# Mutating a nanobody against a C40 family peptidase

The target is a C40 family peptidase from Limnohabitans radicicola, possibly a single domain of it.

Target sequence: MKVTADDVVRTARSWLGTPYHHQGRLKGVGVDCAGLLVGVAQELGLSDFDVMGYTMRPDGESLRRHCDMQMKSITREELAAGDVLLFTFDAHPGHLGILSTPEHLIHAYLPRRKVVEHGMDAWWWAQAAGFYRFPGVH

Starting nanobody, numbered sequentially along the chain: EVQLQASGGGLVQAGGSLRLSCAASRSISDYPVFGWYRQAPGKQRELVASISRRGLTYYPDSVKGRFAISRDNAENTVYLQMNSLKPEDTAVYYCNTQRDPERQFWGQGTQVTVSS

A model of the two together, with the target as the first chain:
């Protein structure tokens, strides 16, 4: 049975409210932006993710390298619900989230101190620096 | 801080084109992004185009391929070219800018009406 984009979104939504914790990986206890992606991938059995060797510090080059290694790079035009966005601030890629709809983002977001879901506005679209799809998803 | 003035709306037949302008009171190169939003009666305001300082654009599927946002830094103006207009594009169109996710600056709207 294949993992669908809807499965990704539903799984990501199950993390809503999980407190933000640097390098956290535990639903309901603590998670950071990369940890959310790792957690969703683990729950769905997308077994190509290496969770034991993952050091996910907010280092833009590290985040991009991990995304490039673990997921399919896609174009903005291929982007759909269930896909991953890499955001840069001042040209330094440093944040990750999952699209829940074509215009909504789920992410572990430090200023909100937890996993949240909100609409994408012009500002968030302007910060998007990379687009990715989990391997094994529809 | 910045004042935005949208113009160029009007009445147009389905299939027609309009170009909206958003004139800014300050240099548009100082702002990371400009967006065009629209609001039809009884609906929520929705983003229809955005352009970053570096020229990266976004369009929702409802207008992709029909709308084009552009900027002219020398004229401090952002444009929305709207082609192949449909009656469902009828709305008040607003331009906006932001320096961060919380603070938005809005222009007055310009009415676009697409008749069948």
């Amino acid at each position: 049975m294949k993992v669908t984009a809807d499965d990704v979104v539903r799984t990501a939504r199950s993390w809503l409210g999980t407190p933000y914790h640097h390098q956290g990986r535990l639903k309901g206890v603590g998670v950071d932006c990369a940890g959310l992606l790792v957690g969703v991938a683990q729950e769905l059995g997308l077994s190509d993710f290496d969770v034991m060797g993952y050091t996910m510090r907010p280092d833009g080059e590290s985040l991009r390298r991990h995304c490039d290694m673990q997921m399919k790079s896609i174009t903005r035009e291929e982007l759909a619900a269930g896909d991953v966005l890499l955001f840069t601030f001042d040209a330094h890629p440093g944040h990750l989230g999952i699209l829940s709809t074509p215009e909504h983002l789920i992410h572990a977001y430090l200023p909100r101190r937890k996993v949240v879901e909100h609409g994408m506005d012009a500002w968030w679209w302007a910060q998007a620096a990379g687009f990715y799809r989990f391997p094994g998803v529809h | 801080e910045v004042q935005l003035q949208a113009s160029g709306g009007g009445l147009v037949q389905a299939g027609g084109s309009l170009r909206l302008s958003c004139a800014a009171s300050r240099s548009i190169s100082d702002y990371p992004v400009f967006g065009w939003y629209r609001q039809a009666p009884g609906k929520q305001r929705e983003l229809v185009a955005s352009i970053s300082r570096r020229g990266l654009t976004y369009y929702p599927d409802s207008v992709k391929g029909r709308f084009a946002i552009s900027r002219d830094n020398a004229e401090n103006t952002v444009y929305l070219q709207m082609n192949s207009l449909k009656p469902e594009d009828t709305a008040v169109y607003y331009c906006n800018t932001q320096r961060d996710p919380e603070r938005q600056f809005w222009g007055q709207g310009t009415q676009v009406t697409v008749s069948s």

All structures and outcomes here are computed predictions, and none has been confirmed by experiment.

## Step 1: P32→R, Y58→F and R99→V

The binder's P32 grazes target W123 and A126, its Y58 rests against R76 and W125, and its R99 brushes W123. Is this variant predicted to bind more strongly than the starting design?

No, far more weakly. No reliable complex emerges, and the blame cannot be divided among the three mutations.

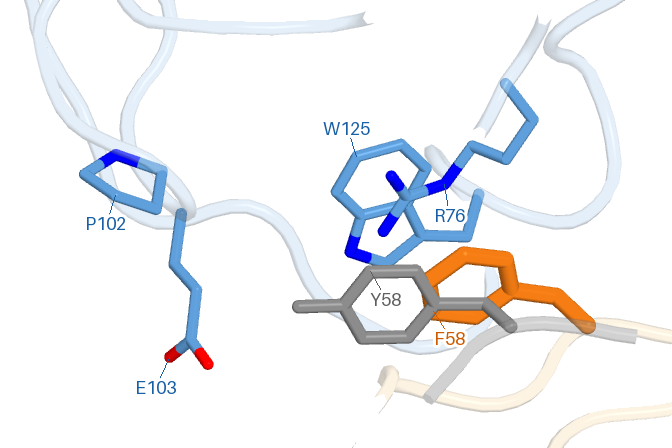
Y58→F with target R76, P102, E103 and W125, showing the old side chain in gray, the new in orange and the target in blue. Dashes in these pictures mark polar contacts in a single prediction; a bond that most other predictions lack is treated as absent in the text.

## Step 2: S50→Y

The binder's S50, in CDR2, sits against target A122. Does tyrosine here leave the predicted affinity intact?

No, it drops sharply, and the binder finds no convincing placement. Serine lies close to the target's helix, probably leaving no room for an aromatic ring.

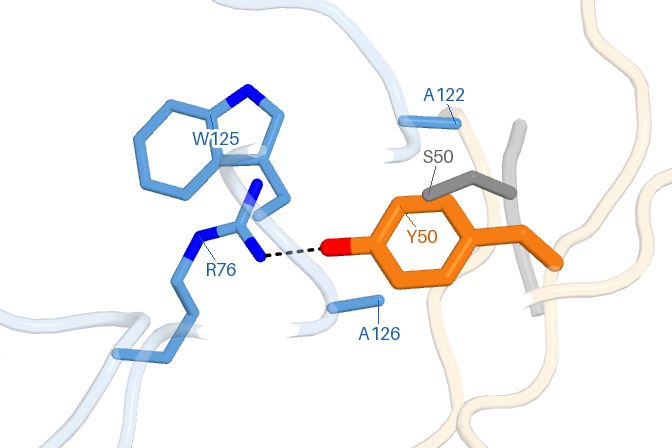
S50→Y with target R76, A122, W125 and A126.

## Step 3: L56→V

The binder's L56, also in CDR2, only skims target A128. Would you expect valine to loosen the hold?

No, the predicted hold tightens, and this variant becomes the current lead. V56 makes only glancing contact with target R76, which does not explain the gain. A shorter, β-branched side chain may help the loop settle.

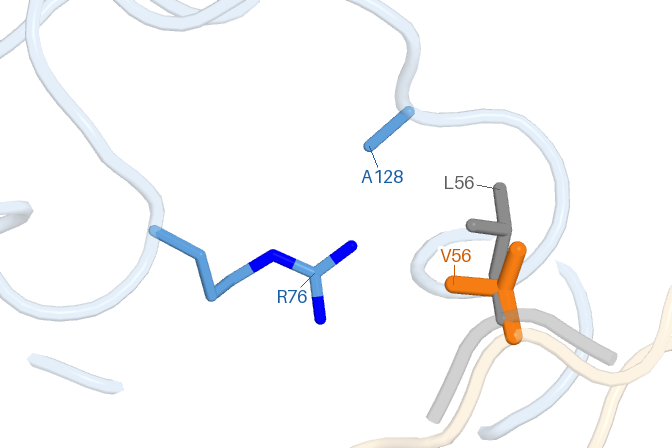
L56→V with target R76 and A128.

## Step 4: Y58→W, R99→K and D100→E

The binder's Y58 leans on target W125, while R99 and D100 in CDR3 just reach W123. Are these mutations a help, a hindrance or neither?

A large predicted hindrance, leaving no dependable binding arrangement. Both CDR3 mutations preserve charge, so the bulky tryptophan is a natural suspect, but it is not tested alone.

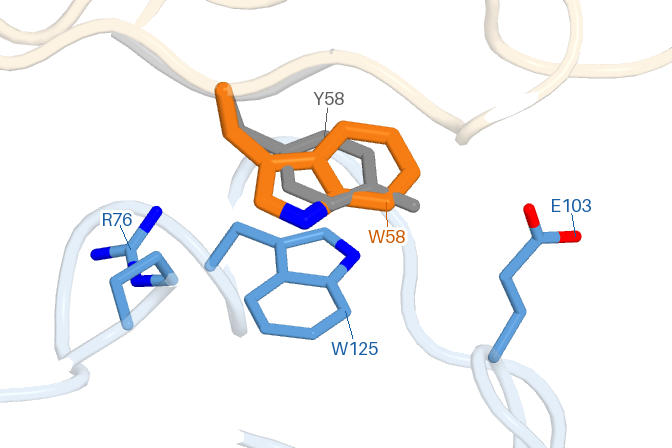
Y58→W, laid onto the earlier design's pose, with target R76, E103 and W125.

## Step 5: Y58→H

The binder's Y58 lies against target W125 without hydrogen bonding to it. Is histidine likely to strengthen binding?

Yes, the prediction improves, and H58 joins V56 in the current lead. It nestles against target R76 and W125 and hydrogen bonds to both, as well as to E103. The compact ring, whose nitrogens can donate or accept hydrogen bonds, seems well matched to this partly polar, partly aromatic patch.

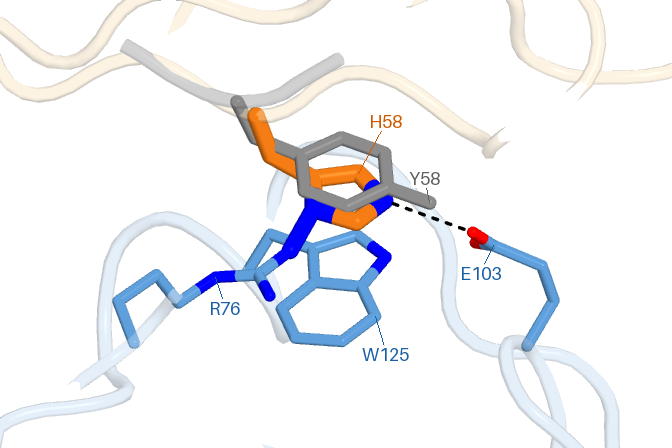
Y58→H with target R76, E103 and W125.

## Step 6: V56→A, H58→Y and D100→S

The binder's V56 now has no lasting target contact, H58 hydrogen bonds to target R76, E103 and W125, and D100 grazes W123. Is the interaction likely to be reinforced by these mutations?

No, it is predicted to be undermined. Y58 still touches R76 and W125 but lacks the hydrogen bonds, while A56 and S100 engage no more than their predecessors. Given step 5, losing histidine is the likeliest cause.

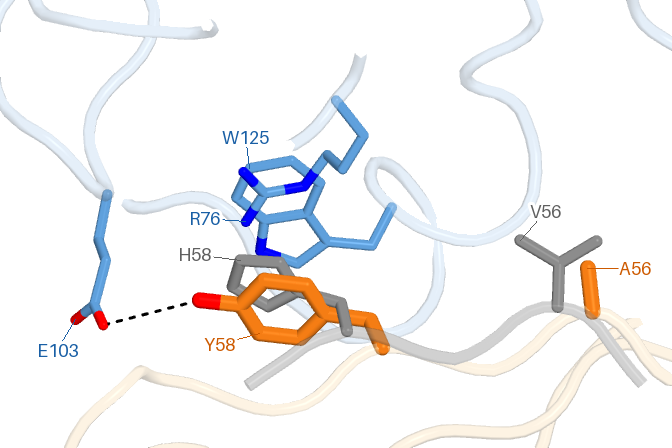
H58→Y and V56→A with target R76, E103 and W125.

## Step 7: G35→F, S50→G and R54→K

The binder's G35 lightly touches target A122, S50 sits against that same alanine, and R54 skims A126. Is this variant a stronger predicted binder than the current lead?

No, a much weaker one, with no credible docking. Phenylalanine may crowd A122, and glycine at 50 removes a contacting side chain, but these effects cannot be separated.

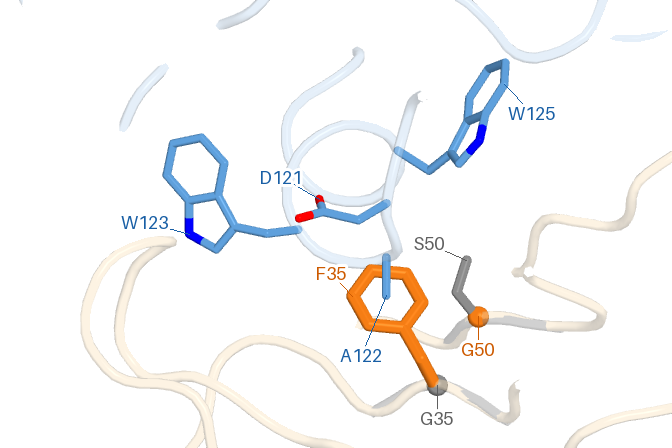
G35→F and S50→G, laid onto the earlier design's pose, with target D121, A122, W123 and W125.

## Step 8: Q98→L

The binder's Q98, in CDR3, lies against target W123 and hydrogen bonds to its backbone and to D121. Does leucine leave the modelled affinity intact?

No, it falls steeply. L98 still touches W123, but its hydrocarbon side chain cannot replace the amide's hydrogen bonds. The start of this target helix appears to need a polar partner.

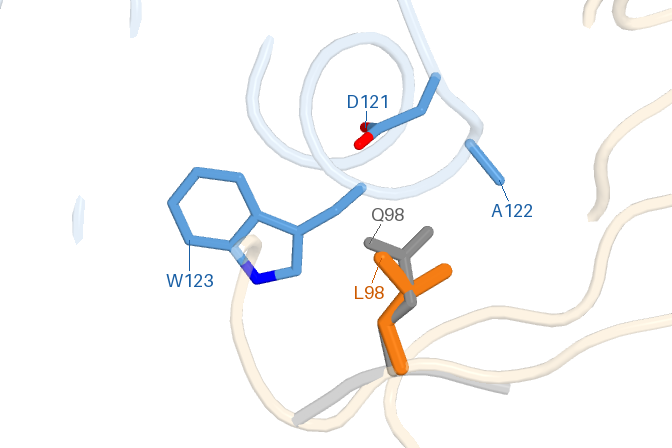
Q98→L with target D121, A122 and W123.

## Step 9: G55→D

The binder's G55, in CDR2, makes no persistent contact with the target. Would you expect aspartate to loosen the hold?

No, the predicted hold is about the same, and the current lead keeps glycine. D55 also stays clear of the target. Elsewhere, binder H58 loses its hydrogen bond to target R76, while binder K64 no longer sits near that arginine's like charge. These changes may offset each other.

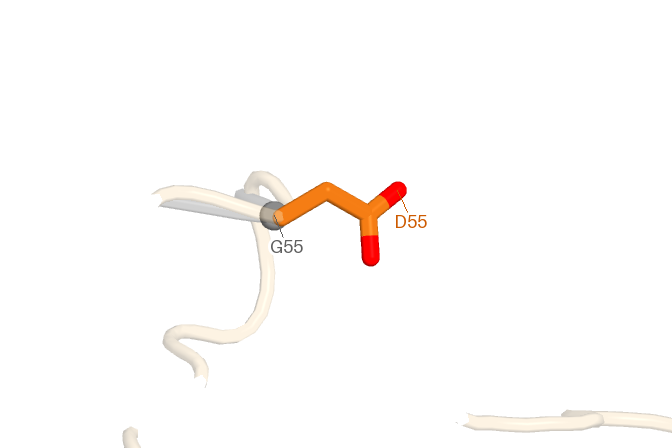
G55→D, with no target residue close enough to be drawn.

## Step 10: S52→W

The binder's S52, in CDR2, rests on target A126. What is the verdict on tryptophan: help, hindrance or neither?

A major hindrance in the prediction. W52 still meets A126, and the potentially repulsive approach of binder K64 to target R76 disappears, so the contacts do not explain the loss. The large ring may keep the binder from seating closely against the helix.

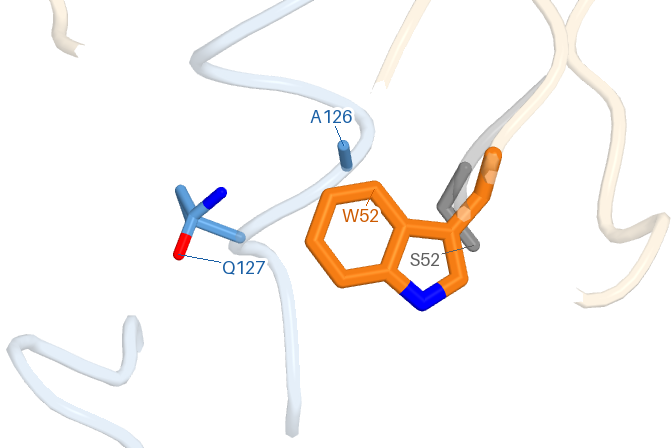
S52→W with target A126 and Q127.

## Step 11: H58→K

The binder's H58 touches target R76 and W125 and hydrogen bonds to them and to E103. Is lysine likely to strengthen binding?

No, predicted binding is far weaker, with no trustworthy complex. Lysine could in principle pair with E103, but it brings a positive charge near R76 and offers W125 no ring, either of which could matter.

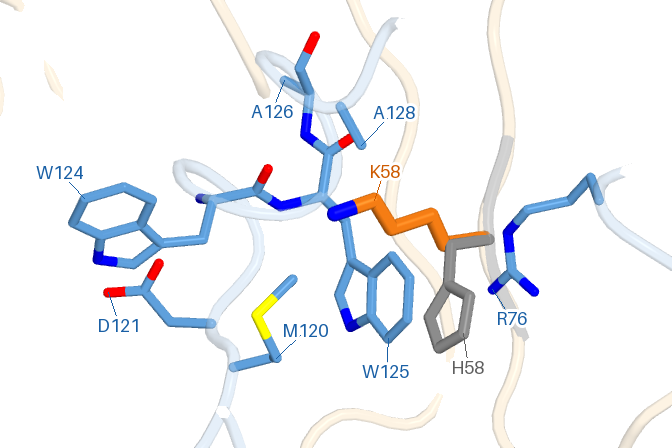
H58→K, laid onto the earlier design's pose, with target R76, M120, D121, W124, W125, A126 and A128.

## Step 12: G35→V, S52→V and D100→V

The binder's G35 grazes target A122, S52 contacts A126, and D100 brushes W123. Are three valines likely to reinforce the interaction?

No, they are predicted to undermine it badly, and the binder's position becomes uncertain. Branched side chains at 35 and 52 may crowd the target's alanines, though no single mutation can be blamed.

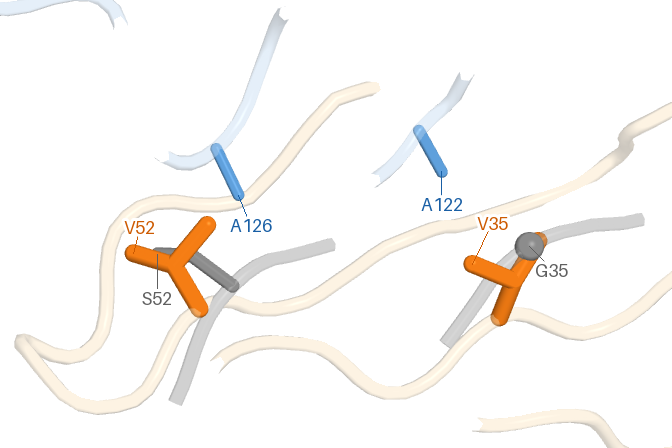
S52→V and G35→V with target A122 and A126.

## Step 13: S50→K

The binder's S50 abuts target A122, next to the acidic D121. Is the lysine variant predicted to bind more strongly than the current lead?

No, far more weakly, and no clear binding mode remains. As with tyrosine, size is the probable obstacle, outweighing any attraction to D121.

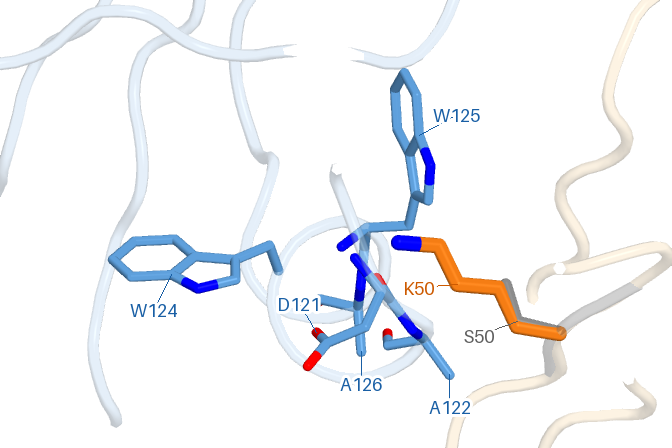
S50→K, laid onto the earlier design's pose, with target D121, A122, W124, W125 and A126.

## Step 14: G35→P

The binder's G35, on the strand at the end of CDR1, has only faint contact with target A122. Does proline leave the computed affinity intact?

No, it drops heavily, and the complex is no longer reliably modelled. Proline removes a backbone NH and may distort the strand. Like phenylalanine and valine, it also adds bulk beside A122.

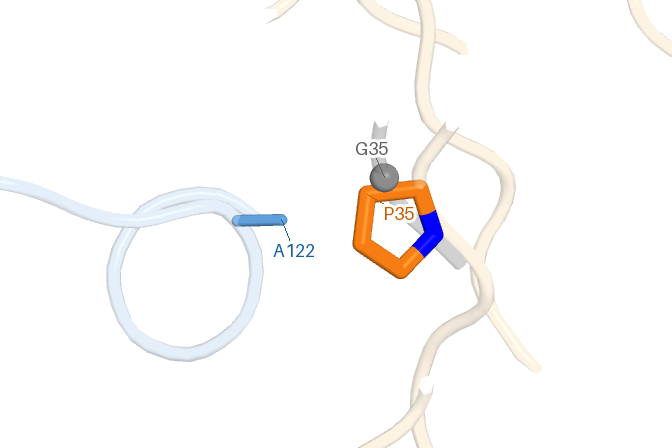
G35→P with target A122.

## Step 15: F34→W, S52→K and D100→P

The binder's F34 skims target A122, S52 lies against A126, and D100 grazes W123. Would you expect these mutations to loosen the hold?

Yes, the predicted hold loosens greatly, leaving no convincing arrangement. Lysine is another enlargement at 52, but tryptophan could also disturb the binder's core, and proline could reshape CDR3.

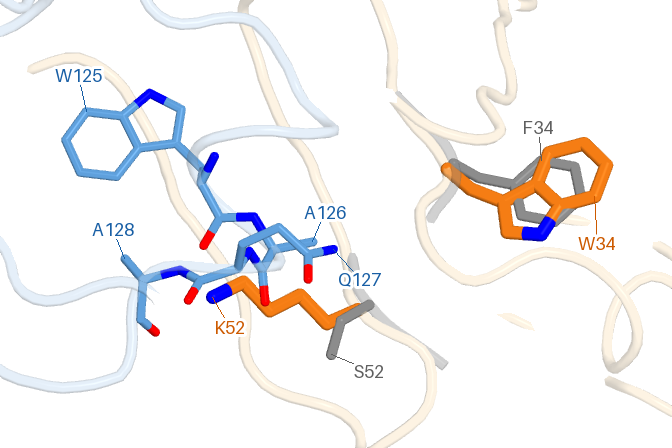
S52→K and F34→W, laid onto the earlier design's pose, with target W125, A126, Q127 and A128.

## Step 16: V33→A, D100→S and Q104→H

The binder's V33, in CDR1, contacts target A122, W123 and A126. In CDR3, D100 brushes W123 and Q104 brushes D121. Do these mutations help, hinder or neither?

They help in the prediction, and all three enter the current lead. A33 retains only the A122 contact, S100 still grazes W123, and H104 settles against D121. Binder L47 loses contact with A122, H58 loses its hydrogen bond to R76, and K64 no longer sits near that arginine.

A smaller residue at 33 may let the helix seat better, and removing the charge at 100 may suit the nearby D121, as may histidine at 104. None can be credited alone, and D100→S also appears in the weaker variant of step 6.

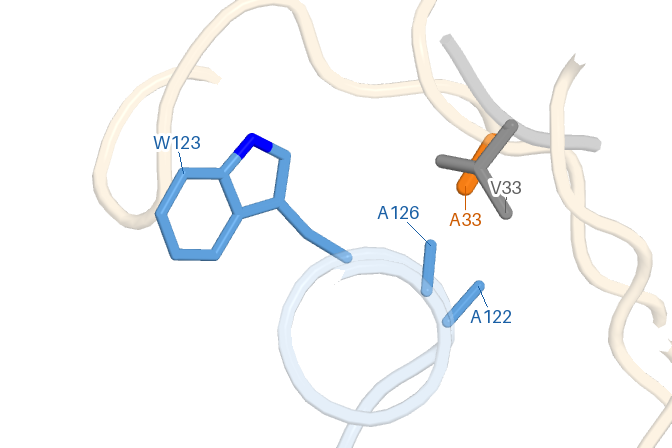
V33→A with target A122, W123 and A126.

## Step 17: S50→L

The binder's S50 still sits against target A122. Is leucine, a hydrophobic partner for alanine, likely to strengthen binding?

No, predicted binding is much weaker, with no dependable placement. Aromatic, charged and aliphatic replacements all fare badly here, which points to a lack of space.

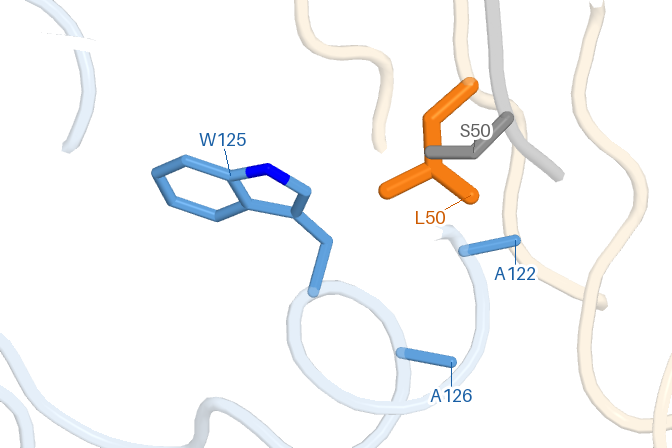
S50→L with target A122, W125 and A126.

## The best design and what the target wants

The best design comes from step 16 and carries V33→A, L56→V, Y58→H, D100→S and Q104→H. Its interface is confidently modelled, and it is predicted to bind far better than the starting nanobody.

Final sequence: EVQLQASGGGLVQAGGSLRLSCAASRSISDYPAFGWYRQAPGKQRELVASISRRGVTHYPDSVKGRFAISRDNAENTVYLQMNSLKPEDTAVYYCNTQRSPERHFWGQGTQVTVSS

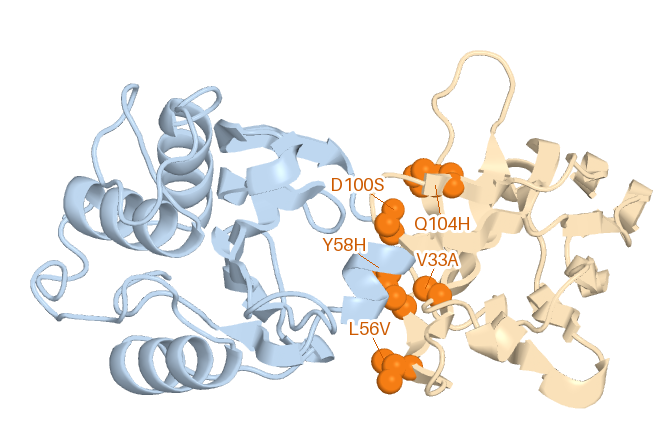
The final complex, with the target in pale blue, the binder in pale orange and side chains that differ from the start as orange spheres.

The predictions favor small binder residues against the target's A122–A126 helix: A33, G35 and S50 by A122, and S52 by A126. Binder Y37 hydrogen bonds to the backbone of A122.

Around that close fit, they favor well-placed polar groups. Binder Q98 supplies an amide for target D121 and the W123 backbone, and H58 a compact ring that hydrogen bonds to E103 and W125. The binder's L47 and H104 rest against target D121, P60 against E103, and P101 against W123 and W124. At the edge, valine is preferred to leucine at binder position 56, while 55 tolerates aspartate without gain.

The predictions argue against enlarging binder positions 35, 50 or 52, trading Q98 for a nonpolar residue such as leucine, and replacing H58 with lysine or tyrosine.